Biochemist: This site on bacteriocin-protection protein mixes acidic helices with a loop carrying arginines and exposed backbone groups. How does a nanobody satisfy both kinds of charge and still fit against the loop?

The target sequence is: MSSSRVPGGVVHTLPADLRDVLSANPTALEAWRDITPLARNEFICWVEDAKQETTRARRIRRTKEELEEGQRRPCCWPGCKHRERTGH

The starting nanobody is: QVQLQESGGGLVQPGGSLRLSCAASGFTLRLYLMSWVRQAPGEGREWVSYITARGRRTYYADSVKGRFTIARDNVKNTLYLLMDSLKSDDTAVYYCARITYIGSPEKMGQGIDVWGQGTQVTVSS

Structure prediction before any mutation:
Amino acid sequence: MSSSRVPGGVVHTLPADLRDVLSANPTALEAWRDITPLARNEFICWVEDAKQETTRARRIRRTKEELEEGQRRPCCWPGCKHRERTGH
Amino acid sequence: QVQLQESGGGLVQPGGSLRLSCAASGFTLRLYLMSWVRQAPGEGREWVSYITARGRRTYYADSVKGRFTIARDNVKNTLYLLMDSLKSDDTAVYYCARITYIGSPEKMGQGIDVWGQGTQVTVSS
């Protein structure tokens, strides 16, 4: 599947480095296409919020891994700090 | 229509075994984290186990570790819970549940968007 067939988010365009990782990983790409446009936007936001390139690279890798594991939103475990706790 | 339907519950003696099944329809099971949650009479819901989309990692509550095994068959769109060495404390309604994400451990239920109907497991002499 070409990179032009990888959907972006609601507001955010899909950055090329994340697109390339998704395009190279069929299981992650299938999941990416299946989650909602809002969820895709959240993953893109998470990746782009990185201040350092090493953090950005890790978040791109984690996006692939989380999608392969069945996570459909970022920031869904105890170590994530970029969202405040939203409560119940 | 997205649906989860459990089966395989019943009455069993202490030390016995049961296999629960959960048939998924209306969505692609292999793209989701899936879980089992139980509710004993008069108590809140207790998560039991969850399994990653491809089945490569499994997680269990301490109360069931070593006795229960979660499994999935993504070709048949079916989730399983194999329960061995059953005790009276395992008596509960068992629900199959679809997870959209897992956040913090104390908020495990926040990421569940679809629940099954439940199947009764009764462990009694």

Structural biologist: All the structures and binding effects here come from computation, not experiment. Numbering is sequential along each chain, rather than by an antibody scheme. Initially, the nanobody's CDR1 loop spans the helix around target E30 and the stretch from target E69 to R72. CDR2 gathers around target E69, and CDR3 follows target Q71 to R73.

Biochemist: What does L33I+T100L+G103R do to the nanobody?

Structural biologist: Predicted affinity increases, making this the current lead. In CDR3, G103 only grazes target C76, whereas R103 hydrogen-bonds to the backbone of target C75. I33 in CDR1 keeps target G70 and Q71 but loses E69, and L100 retains the backbone hydrogen bond with target R72. The arginine's new bond is a plausible cause, though the swaps come together.

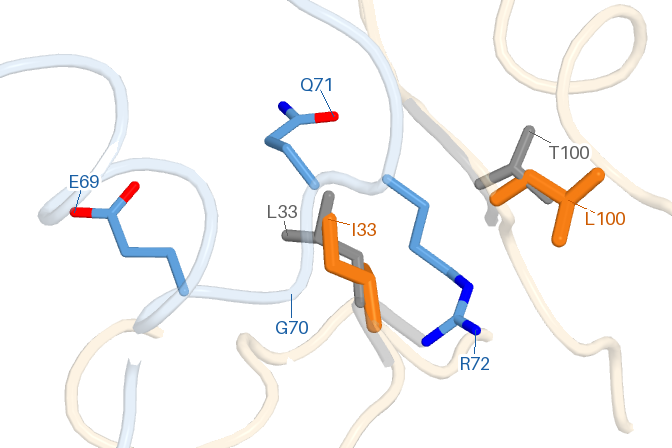
L33I and T100L beside target E69, G70, Q71 and R72, with old side chains gray, new ones orange and target residues blue. Throughout, dashed lines are the polar contacts of just the one model drawn; the text goes by what most predictions agree on, which may be fewer bonds.

Biochemist: What about I33F+T52V+Y101Q?

Structural biologist: Predicted affinity decreases sharply. In the lead, I33 rests on target G70 and Q71, T52 on target E69, and Y101 on target R73. The variant cannot be placed reliably, so crowding by phenylalanine or loss of the tyrosine ring remains a guess.

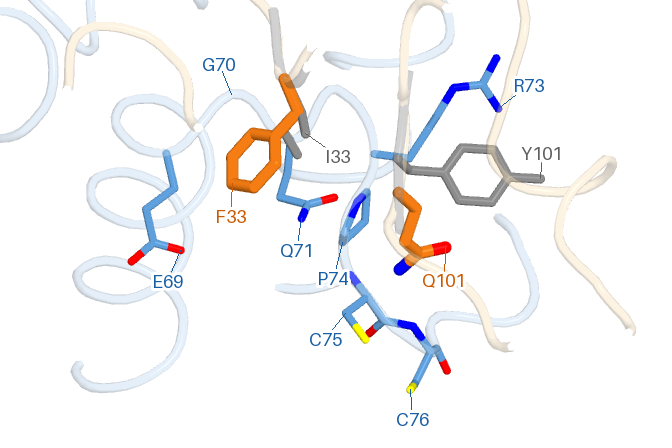
I33F and Y101Q with target E69 to Q71 and R73 to C76.

Biochemist: And Y32F+R57K+L100T+I102V?

Structural biologist: This increases predicted affinity and becomes the current lead. F32 gives up tyrosine's hydrogen bond to target R72 but still lies against it, and the restored T100 adds packing there. K57 preserves the salt bridge to target E69, and V102 the backbone hydrogen bond to target Q71. A closer fit around target R72 may contribute.

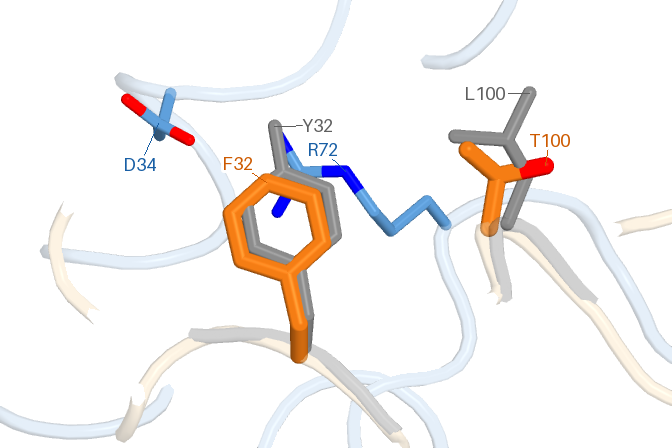
L100T and Y32F near target D34 and R72.

Biochemist: How does I33L+R103G fare?

Structural biologist: It brings a large decrease in predicted affinity. L33 regains contact with target E69, but glycine loses the hydrogen bond and packing at target C75. I infer that R103 is useful despite sitting near the like charge of target R73.

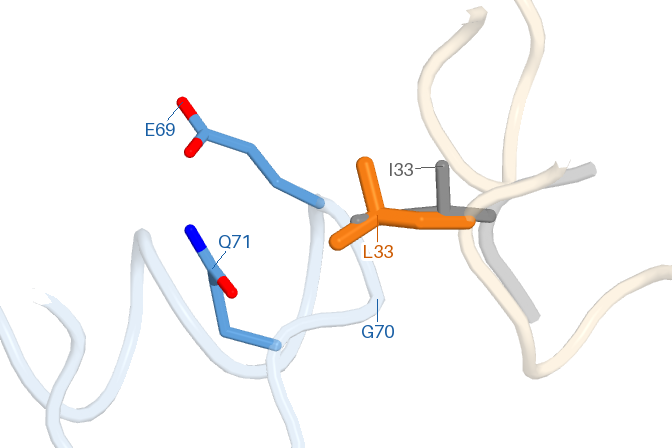
I33L against target E69, G70 and Q71.

Biochemist: And I33L+K57T?

Structural biologist: Predicted affinity decreases. Leucine covers target G70 and Q71 as isoleucine does, but short, neutral T57 cannot replace the salt bridge to target E69. The unchanged R103 also loses its bond to target C75, so either loss could matter.

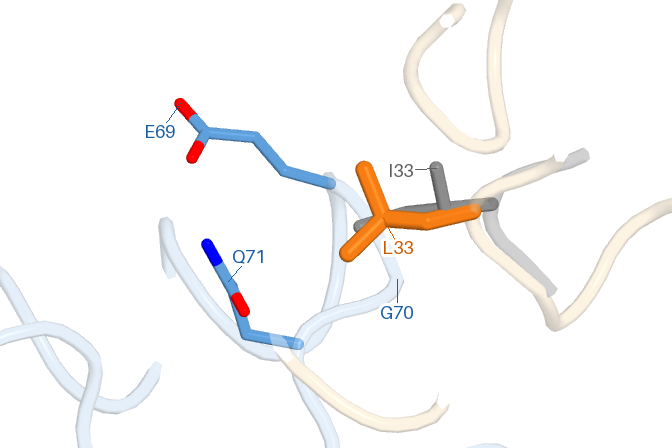
I33L alongside target E69 to Q71.

Biochemist: What happens with T52H+K57R?

Structural biologist: A steep decrease in affinity is predicted. H52 still touches target E69, but R57 makes no lasting contact, and the lead's salt bridge from nanobody R54 to target E68 disappears. Since R57 does reach target E69 in the starting design, the bulkier histidine may be disturbing CDR2.

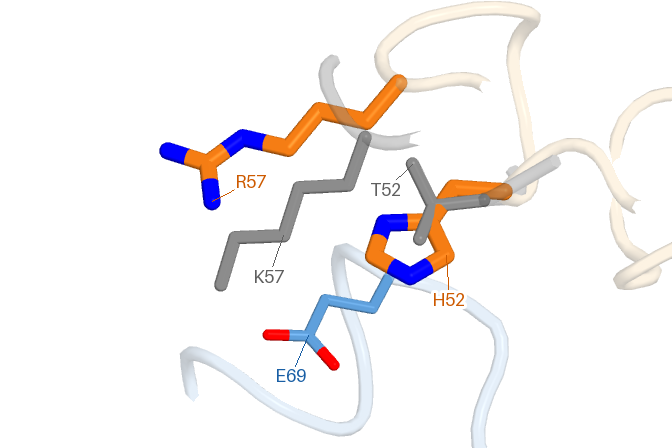
T52H and K57R around target E69.

Biochemist: What comes of T100L+V102I+R103Y?

Structural biologist: Computed affinity decreases. Backbone bonds to target Q71 and R72 survive, but L100 lacks threonine's packing, and Y103 merely brushes target C76 to P78 without bonding to C75. A ring seems a poor substitute for arginine's flexible hydrogen-bond donor, although its effect isn't isolated.

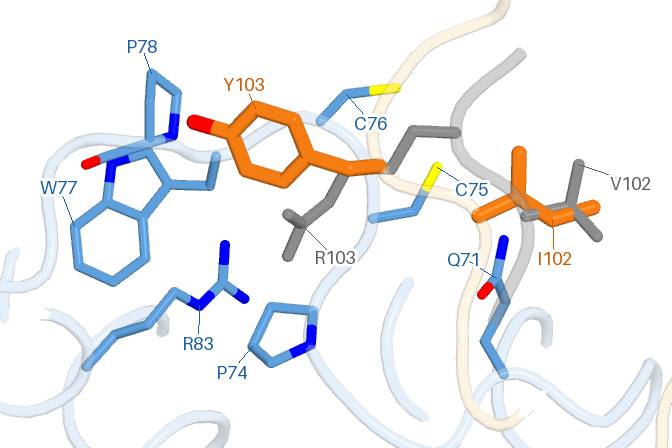
R103Y and V102I with target Q71, P74 to P78 and R83.

Biochemist: And R30N+K57L+T100S+R103K?

Structural biologist: Predicted affinity decreases greatly. N30 and L57 forfeit the salt bridges to target E30 and E69. S100 keeps only its backbone bond with target R72, and K103 hardly reaches target C75. The losses probably add up, and positive charge alone doesn't preserve R103's contacts.

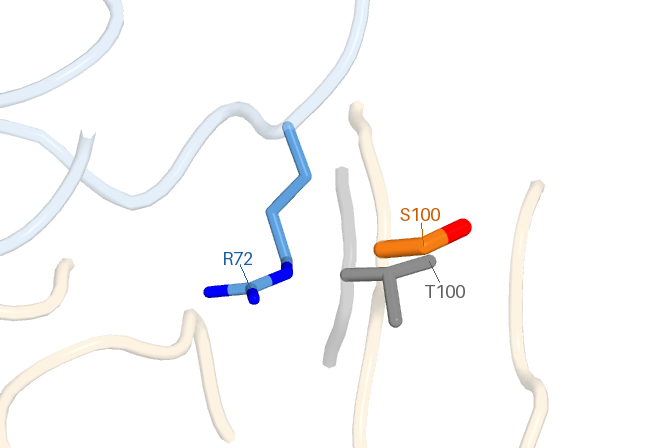
T100S next to target R72.

Biochemist: What does F32Y+R54I give?

Structural biologist: A decrease in predicted affinity. Y32 recovers its hydrogen bond to target R72, while I54 lies against target T27 and E68 without arginine's salt bridge. The recovered bond apparently doesn't compensate, or the hydroxyl may carry its own cost in shedding water.

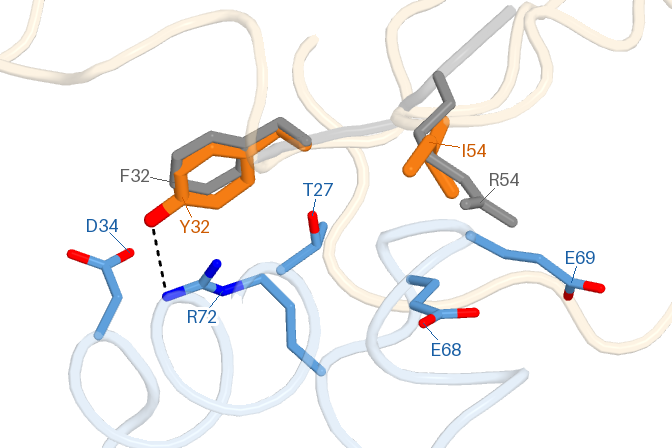
R54I and F32Y among target T27, D34, E68, E69 and R72.

Biochemist: How about R30Y+A53Y?

Structural biologist: Modelled affinity decreases sharply, and no dependable binding geometry emerges. Tyrosine cannot reproduce R30's salt bridge to target E30. A53 bonds backbone to backbone with target E69, a close approach that may leave little room for a ring.

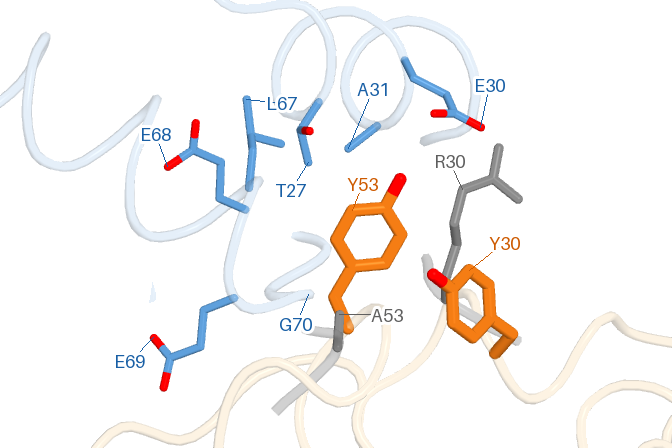
A53Y and R30Y with target T27, E30, A31 and L67 to G70.

Biochemist: And K57L+Y101R+R103K?

Structural biologist: Here predicted affinity decreases. R101 keeps tyrosine's contact with target R73, adds C75, and hydrogen-bonds to the backbones of target P74 and W77. However, L57 and K103 disengage from target E69 and C75, and T100 loses its packing against target R72. Those losses seem to outweigh the gains.

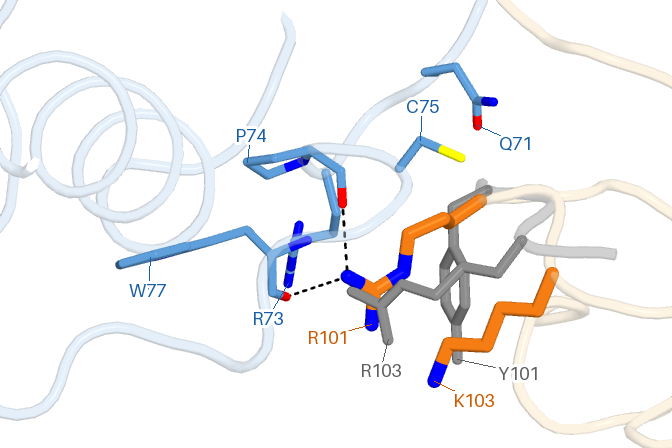
Y101R and R103K near target Q71, R73, P74, C75 and W77.

Biochemist: What about L31K+F32P+R54I+R103K?

Structural biologist: The predicted decrease in affinity is large, with no trustworthy complex to inspect. In the lead, L31 sits against target E30 and D34, while F32, R54 and R103 engage target R72, E68 and C75, respectively. Proline could distort CDR1, but any of these swaps may contribute.

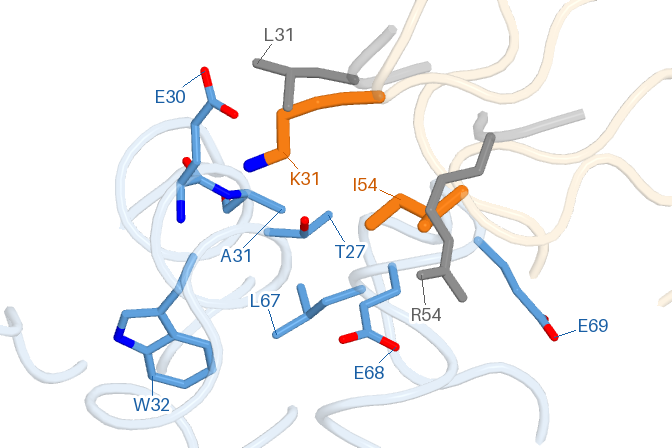
L31K and R54I, laid onto the earlier design's pose, with target T27, E30 to W32 and L67 to E69.

Biochemist: And L31Y+I33H+T52N+R103V?

Structural biologist: Expected affinity again decreases greatly, and the variant's placement is uncertain. Rings replace the aliphatic side chains facing target E30, D34, G70 and Q71, while N52 alters a partner of target E69. Valine's side chain cannot donate R103's hydrogen bond. Poorer fit is plausible, but I can't locate it.

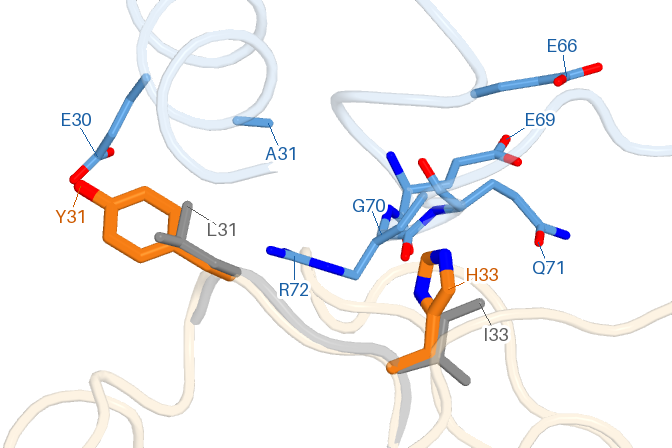
L31Y and I33H, laid onto the earlier design's pose, with target E30, A31, E66 and E69 to R72.

Biochemist: How does A53V+Y101I+V102Y compare?

Structural biologist: It strongly decreases predicted affinity. A53 and V102 use their backbones to bond with target E69 and Q71, so larger side chains might obstruct them, while I101 removes the ring against target R73. Without a convincing docked structure, that stays tentative.

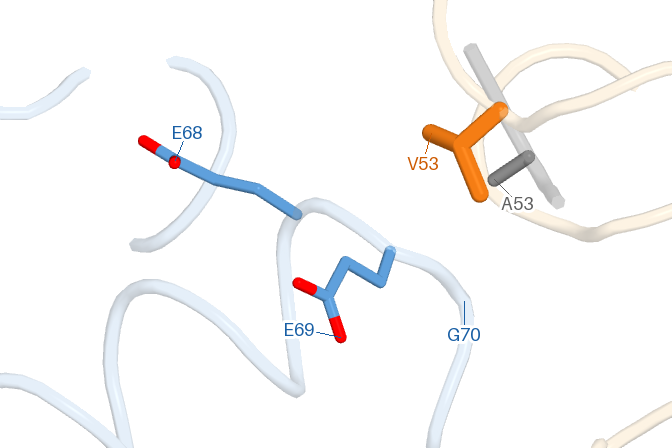
A53V beside target E68, E69 and G70.

Biochemist: What happens with L29F+Q110E?

Structural biologist: Predicted affinity increases, and this variant becomes the current lead. Neither position, in CDR1 and CDR3 respectively, contacts the target consistently before or after. Nanobody L31 gains packing with target A31 and loses its backbone hydrogen bond to target R72. The loops may settle differently, but the contacts don't explain the gain.

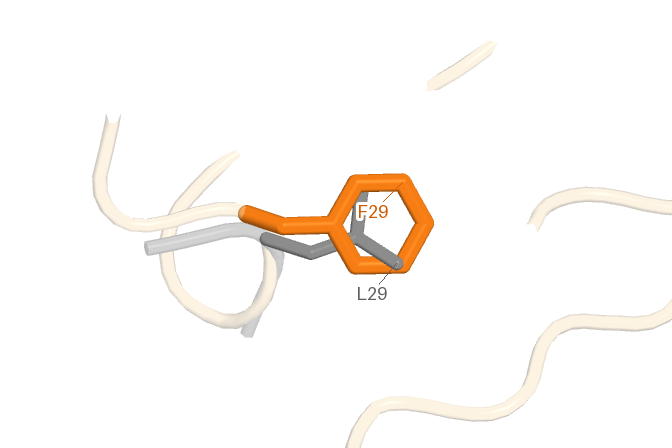
L29F, with no target residue close enough to be drawn.

Biochemist: And R30K+Y101F+V102I?

Structural biologist: Predicted affinity is essentially unchanged, so the lead stays. K30 keeps the salt bridge to target E30, F101 the packing against target R73, and I102 the backbone bond to target Q71. That suggests Y101's hydroxyl is dispensable.

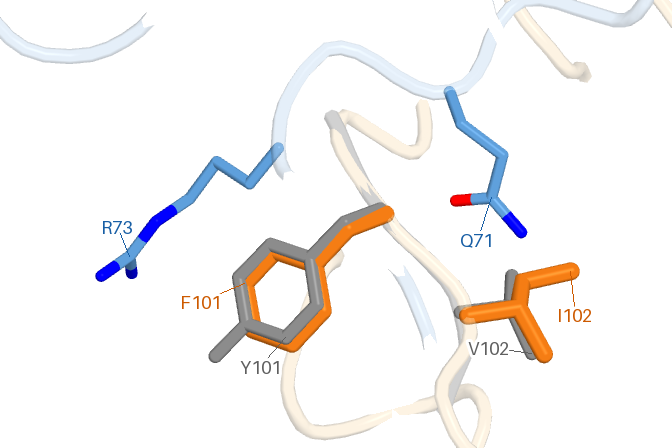
Y101F and V102I with target Q71 and R73.

Biochemist: Which design comes out best overall?

Structural biologist: The one carrying L29F+Y32F+L33I+R57K+I102V+G103R+Q110E. It shows a large increase in predicted affinity over the start, with a confidently modelled interface.

Its sequence is: QVQLQESGGGLVQPGGSLRLSCAASGFTFRLFIMSWVRQAPGEGREWVSYITARGRKTYYADSVKGRFTIARDNVKNTLYLLMDSLKSDDTAVYYCARITYVRSPEKMGEGIDVWGQGTQVTVSS

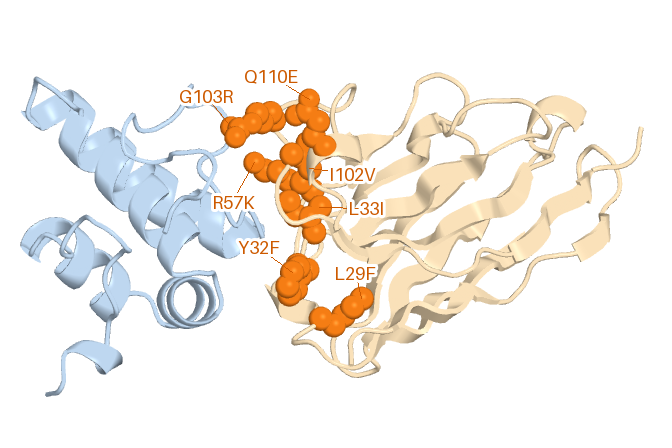
The whole final complex, with the target pale blue, the nanobody pale orange and side chains that differ from the start as orange spheres.

Biochemist: So what does this target want from a binder?

Structural biologist: The predictions favor positive side chains facing its glutamates: arginine or lysine at nanobody position 30 for target E30, and K57 for target E69. R54 may be worth keeping, though its bridge to target E68 isn't among the final contacts. They favor aliphatic L31 on the helix, I33 over target G70 and Q71, F32 and T100 against target R72, and an aromatic ring at 101 against target R73.

Compact T52 and A53 fit beside target E69, and the backbones of A53, T100 and V102 supply hydrogen bonds, with isoleucine also tolerated at 102. At 103, only arginine among the residues tried bonds to the backbone of target C75. F29 and E110 are favored as a pair, for unclear reasons.

Because the swaps come in groups, these preferences are inferences. The predictions disfavor variants that remove the salt bridges, replace R103, enlarge positions 52 or 53, or put rings at 31, 33 or 102.